# Nanobody design against a sensor histidine kinase

The target is a sensor histidine kinase from Micrococcales, possibly a single domain of it.

Target sequence: MSAQPSTPTLTEAPDLGALLVDAVTVVAAAACRRSLLFTVDLDDEPLDLALPSAAWHDLVVSVLARAVATLPPGTEVALSLTRRAGLLTLRLSDTGPGVAPAASDGGITREAVEALGGGLEVTAVAGVGNVVGLTWSGGARGRHLTAV

Starting nanobody, numbered sequentially along the chain: EVQLVESGGGVVQPGGSLRLSCAASGFLAEDDILYWYRQAAGIERELIAAIMGDVVSIYVDSVKGRFTISRDNSENTMYLQMNSLRAEDTGLYYCARSRDSSYLKARQGLGIDSWGQGTLVTVSS

Folding the sequences together gives this model.
Amino acid sequence: MSAQPSTPTLTEAPDLGALLVDAVTVVAAAACRRSLLFTVDLDDEPLDLALPSAAWHDLVVSVLARAVATLPPGTEVALSLTRRAGLLTLRLSDTGPGVAPAASDGGITREAVEALGGGLEVTAVAGVGNVVGLTWSGGARGRHLTAV
Amino acid sequence: EVQLVESGGGVVQPGGSLRLSCAASGFLAEDDILYWYRQAAGIERELIAAIMGDVVSIYVDSVKGRFTISRDNSENTMYLQMNSLRAEDTGLYYCARSRDSSYLKARQGLGIDSWGQGTLVTVSS
């Protein structure tokens, strides 16, 4: 694998999709014991944003762990990570009873998301499930002032 | 060592379906990550789907909603159900295994310790 001359290592331009998969891997054994099914949908291109990678990863693990601990067995969880119009969105939707367990608990998750400069939105739809959206704004790789 | 053999490729019309199989000989651990890659003519292999155990499925945007990856541990076999096929889905499809759960490496085609030989899918218009 060749390095580009002026480009730092991959760790300085994180692939948030890979970090999301890593976070799901952390909870996979517990999800299996709870009979939960995860589907992860990623953009075709690497998603990068100037975020503290370790803190973002830890936040995502905490959200997933709370979901695994609280969702009924048999629940399906869909994760997607997308960027549109400069907004990075991590969306978690589940087929649970329509009461969002961890991310809607009124404080801890919201504070952690906001500490990373992001926003949290939780929607519960009776008979359909929960949707948790975590958002961050920022530019694409190479569009920061250092690239120009 | 694990040997992987793909099957199920063929010729299909746009909008059609195919189911690919990847049979493994040898031991697969439950936490091994299994992958499907696709290679169109003149293009490098691209990762399109992954499965860990039988509970985590991962898809790239170009195939989500149309392809379903699954795994039958009792038969030591992975599957790719491909629906709503398009001309751009034409190519060689490879299955692969990694023992070190590094999706970042796999996205770059790295860290794979077993590759299948590929099965051809042709979507004719």
């Amino acid at each position: 694998m060749s390095a580009q001359p002026s480009t730092p290592t991959l760790t300085e331009a994180p692939d948030l999709g890979a970090l999301l998969v890593d976070a799901v891997t952390v909870v996979a054994a517990a999800a299996c014991r709870r009979s939960l099914l995860f589907t992860v949908d990623l953009d075709d291109e690497p998603l990068d944003l100037a975020l503290p990678s370790a803190a973002w990863h830890d936040l995502v693990v905490s959200v997933l762990a709370r979901a695994v601990a609280t969702l009924p067995p048999g629940t399906e969880v869909a994760l997607s990570l997308t960027r549109r119009a400069g907004l990075l969105t991590l969306r978690l939707s589940d087929t649970g009873p329509g009461v969002a367990p961890a991310a809607s608990d009124g404080g801890i998750t919201r504070e952690a998301v906001e500490a990373l400069g992001g926003g949290l939105e939780v929607t519960a739809v009776a008979g359909v499930g929960n949707v948790v959206g975590l958002t961050w704004s920022g530019g694409a790789r190479g569009r920061h002032l250092t690239a120009v | 060592e694990v040997q992987l053999v793909e099957s199920g490729g063929g010729v299909v019309q746009p909008g059609g379906s195919l189911r690919l199989s990847c049979a493994a000989s040898g031991f697969l651990a439950e936490d091994d990550i299994l992958y499907w890659y696709r290679q169109a003519a003149g293009i490098e292999r691209e990762l399109i789907a992954a499965i860990m155990g039988d509970v985590v499925s991962i898809y790239v945007d170009s195939v989500k909603g149309r392809f379903t990856i699954s795994r039958d541990n009792s038969e030591n076999t992975m599957y790719l159900q491909m629906n709503s096929l398009r001309a751009e889905d034409t190519g060689l499809y490879y299955c692969a295994r990694s023992r070190d759960s590094s999706y970042l490496k796999a996205r770059q085609g790295l860290g794979i310790d077993s590759w299948g030989q590929g099965t051809l899918v042709t979507v004719s218009s």

All structures and binding changes here come from computation, not from experiment.

## Trial 1

What happens when the starting nanobody, the first parent, receives R107N in CDR3?

Prediction: Binding is expected to stay about the same. R107 forms a salt bridge with target D15, whereas the shorter, neutral asparagine only grazes target P8 and D15. The nanobody also shifts, which may offset the missing charge pair. The parent stays.

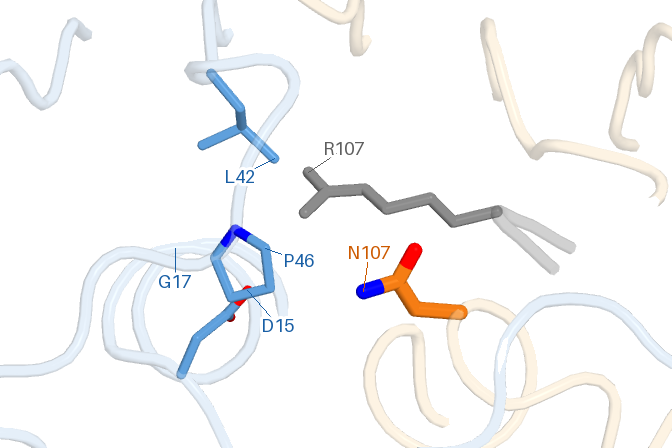
R107N near target D15, G17, L42 and P46, with the old side chain gray, the new one orange and target residues blue. Dashes in these pictures mark polar contacts in a single prediction; the discussion ignores those that don't recur across predictions.

## Trial 2

How does S57V in CDR2 fare together with L110I in CDR3?

Prediction: The calculation shows no clear preference. Position 57 hydrogen-bonds to target F38 and V40, backbone to backbone, and valine keeps those bonds. It adds contact with target T39, while nanobody V55 loses target L37. Neither residue at 110 makes a lasting target contact. Both changes are dropped.

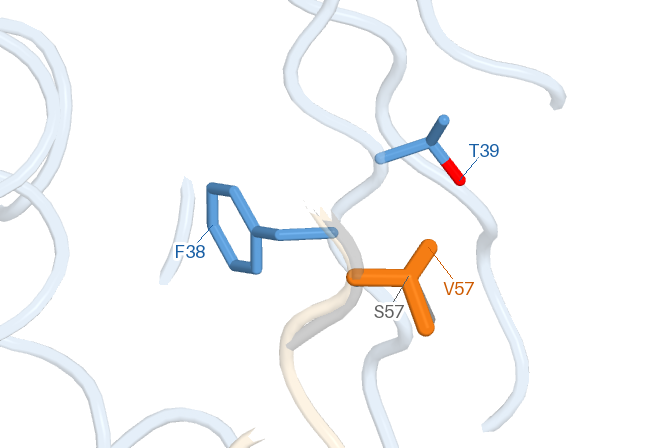
S57V beside target F38 and T39.

## Trial 3

What does the extra carbon of V56I do in CDR2?

Prediction: Computed binding hardly moves. V56 rests against target V24 and F38, and isoleucine also reaches target A28. This nonpolar patch seems to accept either side chain, and the parent keeps valine.

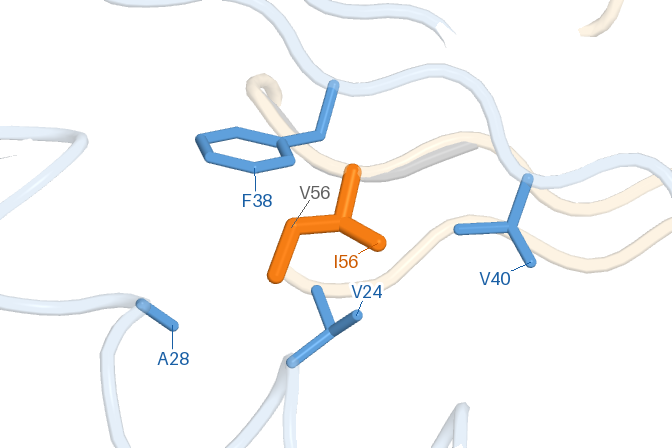
V56I among target V24, A28, F38 and V40.

## Trial 4

What is the effect of I58W in CDR2?

Prediction: The change is predicted to impair binding severely. I58 lies against target V21 and V40, where a helix meets a strand. With tryptophan, the nanobody cannot be placed reliably, so its contacts are unknown. The double ring may be too large for this space. I58 stays.

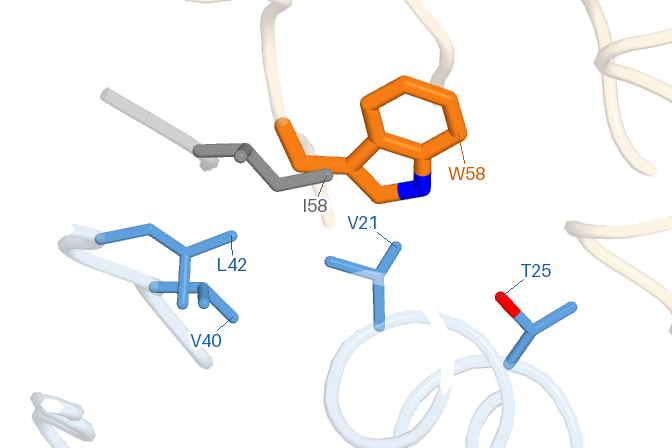
I58W with target V21, T25, V40 and L42.

## Trial 5

How does the complex respond to L104Q in CDR3?

Prediction: The calculation favors it. L104 contacts target A18, and glutamine keeps that contact while reaching P14 in the neighboring target loop. A longer side chain with a polar tip may suit this junction of loop and helix, though no new hydrogen bond appears. This design becomes the parent.

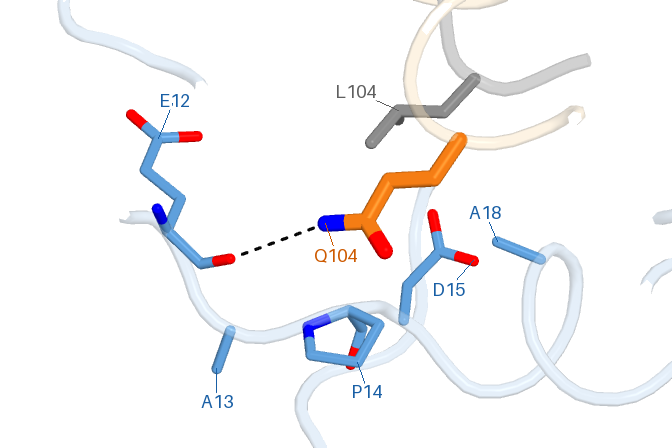
L104Q beside target E12, A13, P14, D15 and A18.

## Trial 6

What follows from adding a side chain to CDR2 with G53R?

Prediction: The change is predicted to stabilize the complex. Glycine has no consistent target contact, while arginine lies against A28 and A29 of the target helix. Nanobody M52 also regains its starting contact with target T25. The benefit probably comes from covering more of the helix, since arginine forms no salt bridge here. G53R is carried forward.

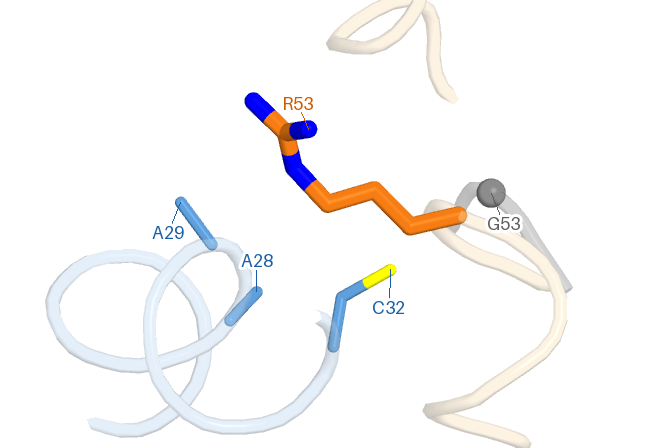
G53R near target A28, A29 and C32.

## Trial 7

What do D54S in CDR2 and Y103M in CDR3 do together?

Prediction: They bring a predicted gain. Position 54 only brushes target L37 before and after, and methionine meets the same target residues as tyrosine: A18, V21 and L42. Nanobody R107 gains contact with target L42. Flexible methionine may fit this nonpolar patch better, but neither change is tested alone, so neither can take the credit. Both join the parent.

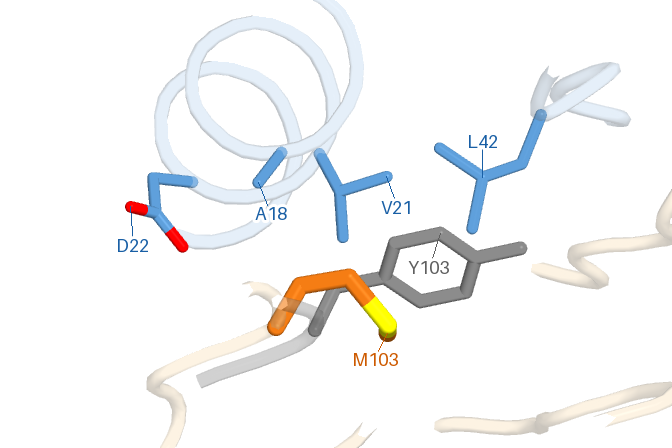
Y103M among target A18, V21, D22 and L42.

## Trial 8

How do the adjacent CDR2 changes S57F and I58T fare?

Prediction: The pair is strongly disfavored by the calculation. In the parent, S57 makes backbone hydrogen bonds with target F38 and V40, and I58 touches target V21, V40 and L42. Afterward, F57 lies against target V21 and V40, and T58 takes over the backbone bond to V40. The bond from nanobody V55 to target F38 passes to nanobody V56, and V55 leaves target C32 and L37.

The CDR2 strand appears to slip by one residue, perhaps because phenylalanine suits the nonpolar site better than threonine does. The parent is retained.

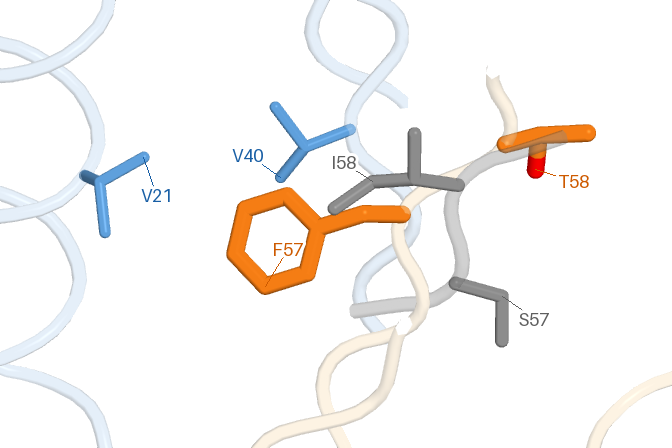
S57F and I58T with target V21 and V40, the parent superimposed on the new pose.

## Trial 9

What about S57T and I58F at the same two positions?

Prediction: The result is a large predicted loss. No trustworthy arrangement emerges, so the fate of the backbone bonds at 57 and the nonpolar contacts at 58 is unclear. Together with I58W, this suggests that aromatic rings fit poorly at 58, although S57T may contribute. Neither change is kept.

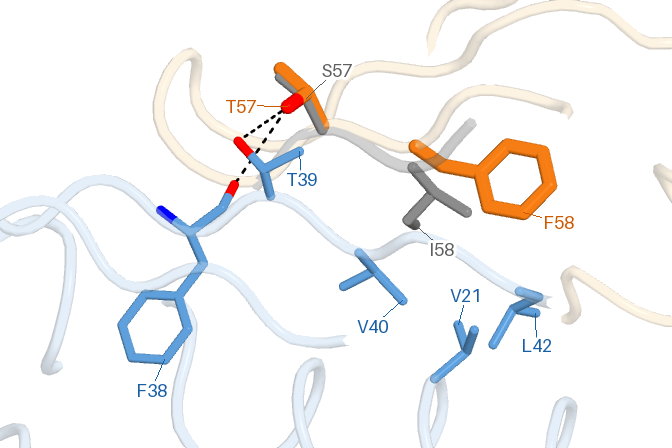
S57T and I58F near target V21, F38, T39, V40 and L42.

## Trial 10

What does Q108F do in CDR3?

Prediction: The change is roughly neutral in the calculation. Q108 touches L10 in a target loop, whereas phenylalanine only skims target P46. The L10 contact therefore seems to matter little. The parent keeps Q108.

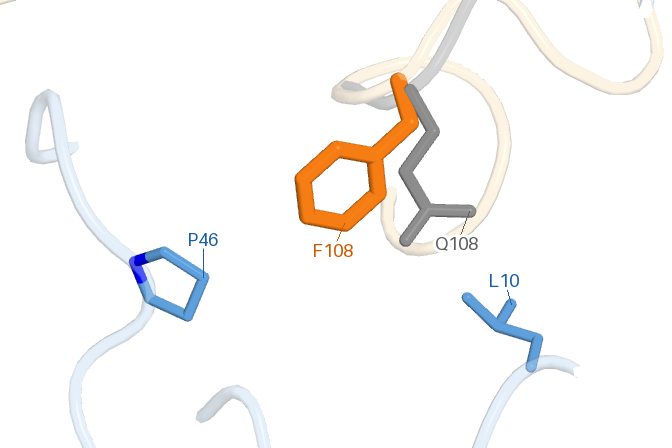
Q108F with target L10 and P46, the parent superimposed on the new pose.

## Trial 11

How does CDR2 respond to M52V with Y59W?

Prediction: The pair is predicted to destabilize the complex. Position 52 touches target T25 either way. Y59 lies against target T39 and makes backbone hydrogen bonds with target V40 and L42, but tryptophan instead contacts target G17, A18, V21 and L42.

As the nanobody shifts, its S54 bonds to the backbone of target L36 and F38, and its V55 trades target C32, L37 and F38 for V24. The large ring may pull the strand out of alignment, though its effect is not separated from that of M52V. The parent stays.

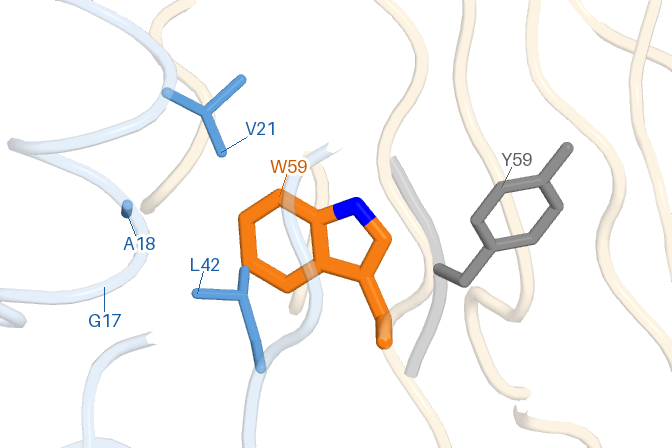
Y59W with target G17, A18, V21 and L42, the parent superimposed on the new pose.

## Trial 12

What happens when S57F is paired with Y59L in CDR2?

Prediction: These changes are predicted to impair binding greatly. Both positions lose their backbone bonds to the target strand, with F57 settling against target V21 and V40 and L59 against target L42. Nanobody S54 and V55 rearrange as in trial 11. F57 reaches the same site as in trial 8, which suggests that it competes for the place normally held by nanobody I58. Both changes are discarded.

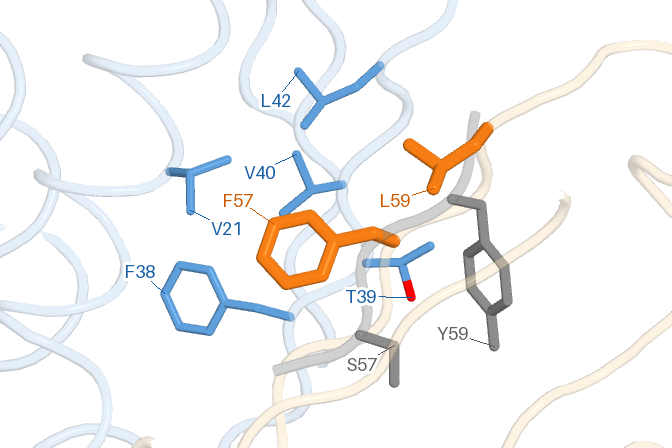
S57F and Y59L near target V21, F38, T39, V40 and L42.

## Trial 13

What comes of the reversion Q104L combined with R107G in CDR3?

Prediction: The calculation strongly disfavors the pair. In this parent, Q104 touches target D15, while R107 forms a salt bridge with that residue, leans on target L42 and hydrogen-bonds to the backbone of target D43. Glycine keeps none of these contacts. The nanobody moves, L104 lands on target V21 and D22, and nanobody M103 loses target A18, V21 and L42.

R107N was tolerated in an earlier parent, so the lost salt bridge alone is an unlikely explanation. Glycine may loosen the loop, or R107 may matter more in this parent. The changes are not kept.

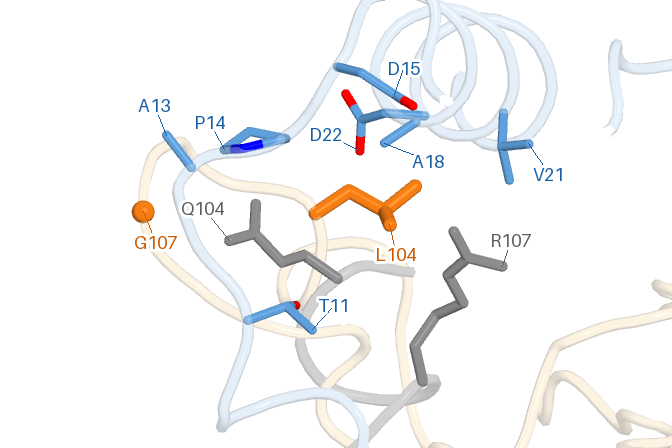
Q104L and R107G near target P14, D15, A18, V21 and D22.

## Trial 14

How does Q104L fare with a different CDR3 partner, Q108R?

Prediction: Modelled binding is about level with the parent. L104 keeps the contact with target D15 and adds target A18, while R108 gives up target L10 without finding a regular partner. This points toward R107G as the main problem in trial 13, without isolating it. The contacts do not explain why glutamine's earlier advantage at 104 is not seen here. The parent is retained.

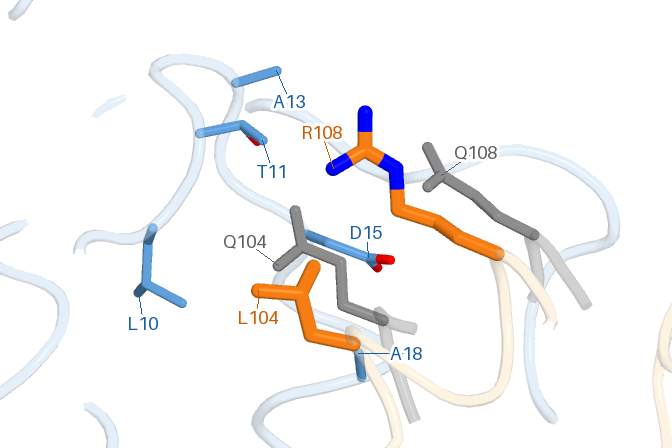
Q104L and Q108R with target L10, T11, A13, D15 and A18.

## Trial 15

What is the effect of Q108V in CDR3?

Prediction: There is no clear predicted gain or loss. The shorter valine loses the contact with target L10, while nanobody R107 adds a hydrogen bond to the backbone of target D44. Position 108 again seems tolerant, and the parent stays.

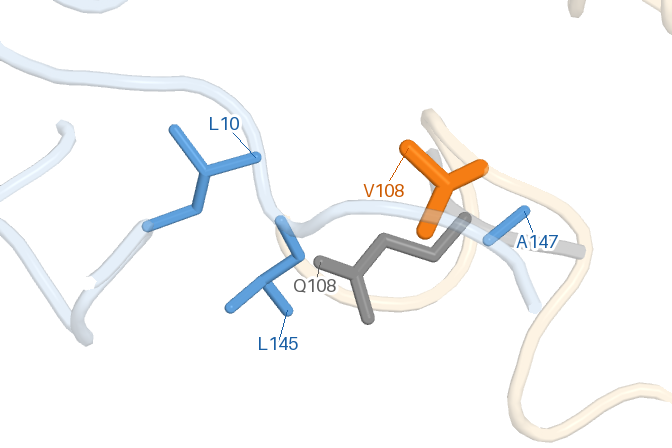
Q108V with target L10, L145 and A147.

## The final design and what the target wants

The best design comes from trial 7 and carries G53R, D54S, Y103M and L104Q. It is predicted to bind far better than the starting nanobody, and its interface is modelled with confidence.

Final sequence: EVQLVESGGGVVQPGGSLRLSCAASGFLAEDDILYWYRQAAGIERELIAAIMRSVVSIYVDSVKGRFTISRDNSENTMYLQMNSLRAEDTGLYYCARSRDSSMQKARQGLGIDSWGQGTLVTVSS

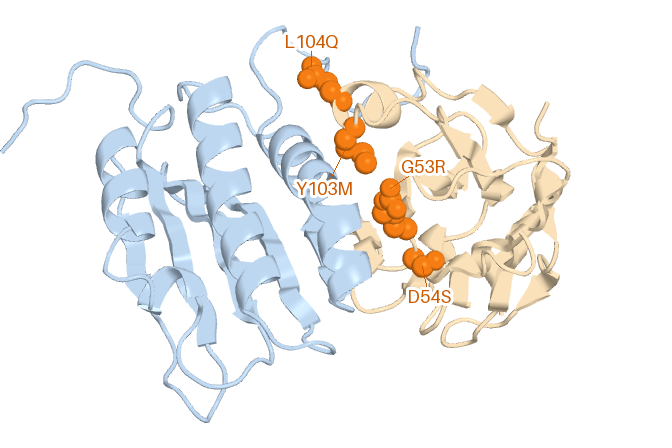
The final complex, with the target pale blue, the nanobody pale orange and side chains that differ from the start as orange spheres.

The predictions favor a nanobody whose CDR2 runs along the target strand from F38 to L42, held by backbone hydrogen bonds from nanobody V55, S57, Y59 and framework D61. Nearby, framework K64 forms a salt bridge with target D41. Medium-sized aliphatic side chains suit the space between the target's strand and helix: valine or isoleucine at nanobody position 56, and isoleucine at 58. Nanobody M52 and the long side chain of R53 cover more of the helix.

In CDR3, the favored design has a nonpolar residue at 103 against target A18, V21 and L42, with Q104 and R107 beside target D15. The preference for glutamine at 104 appears to depend on context, and position 108 accepts varied side chains.

The predictions argue against aromatic residues at 58 and against the tested combinations containing F57, W59 or G107. Above all, they favor keeping the paired strands aligned, since every design in which CDR2 slips shows a predicted loss despite its new nonpolar contacts.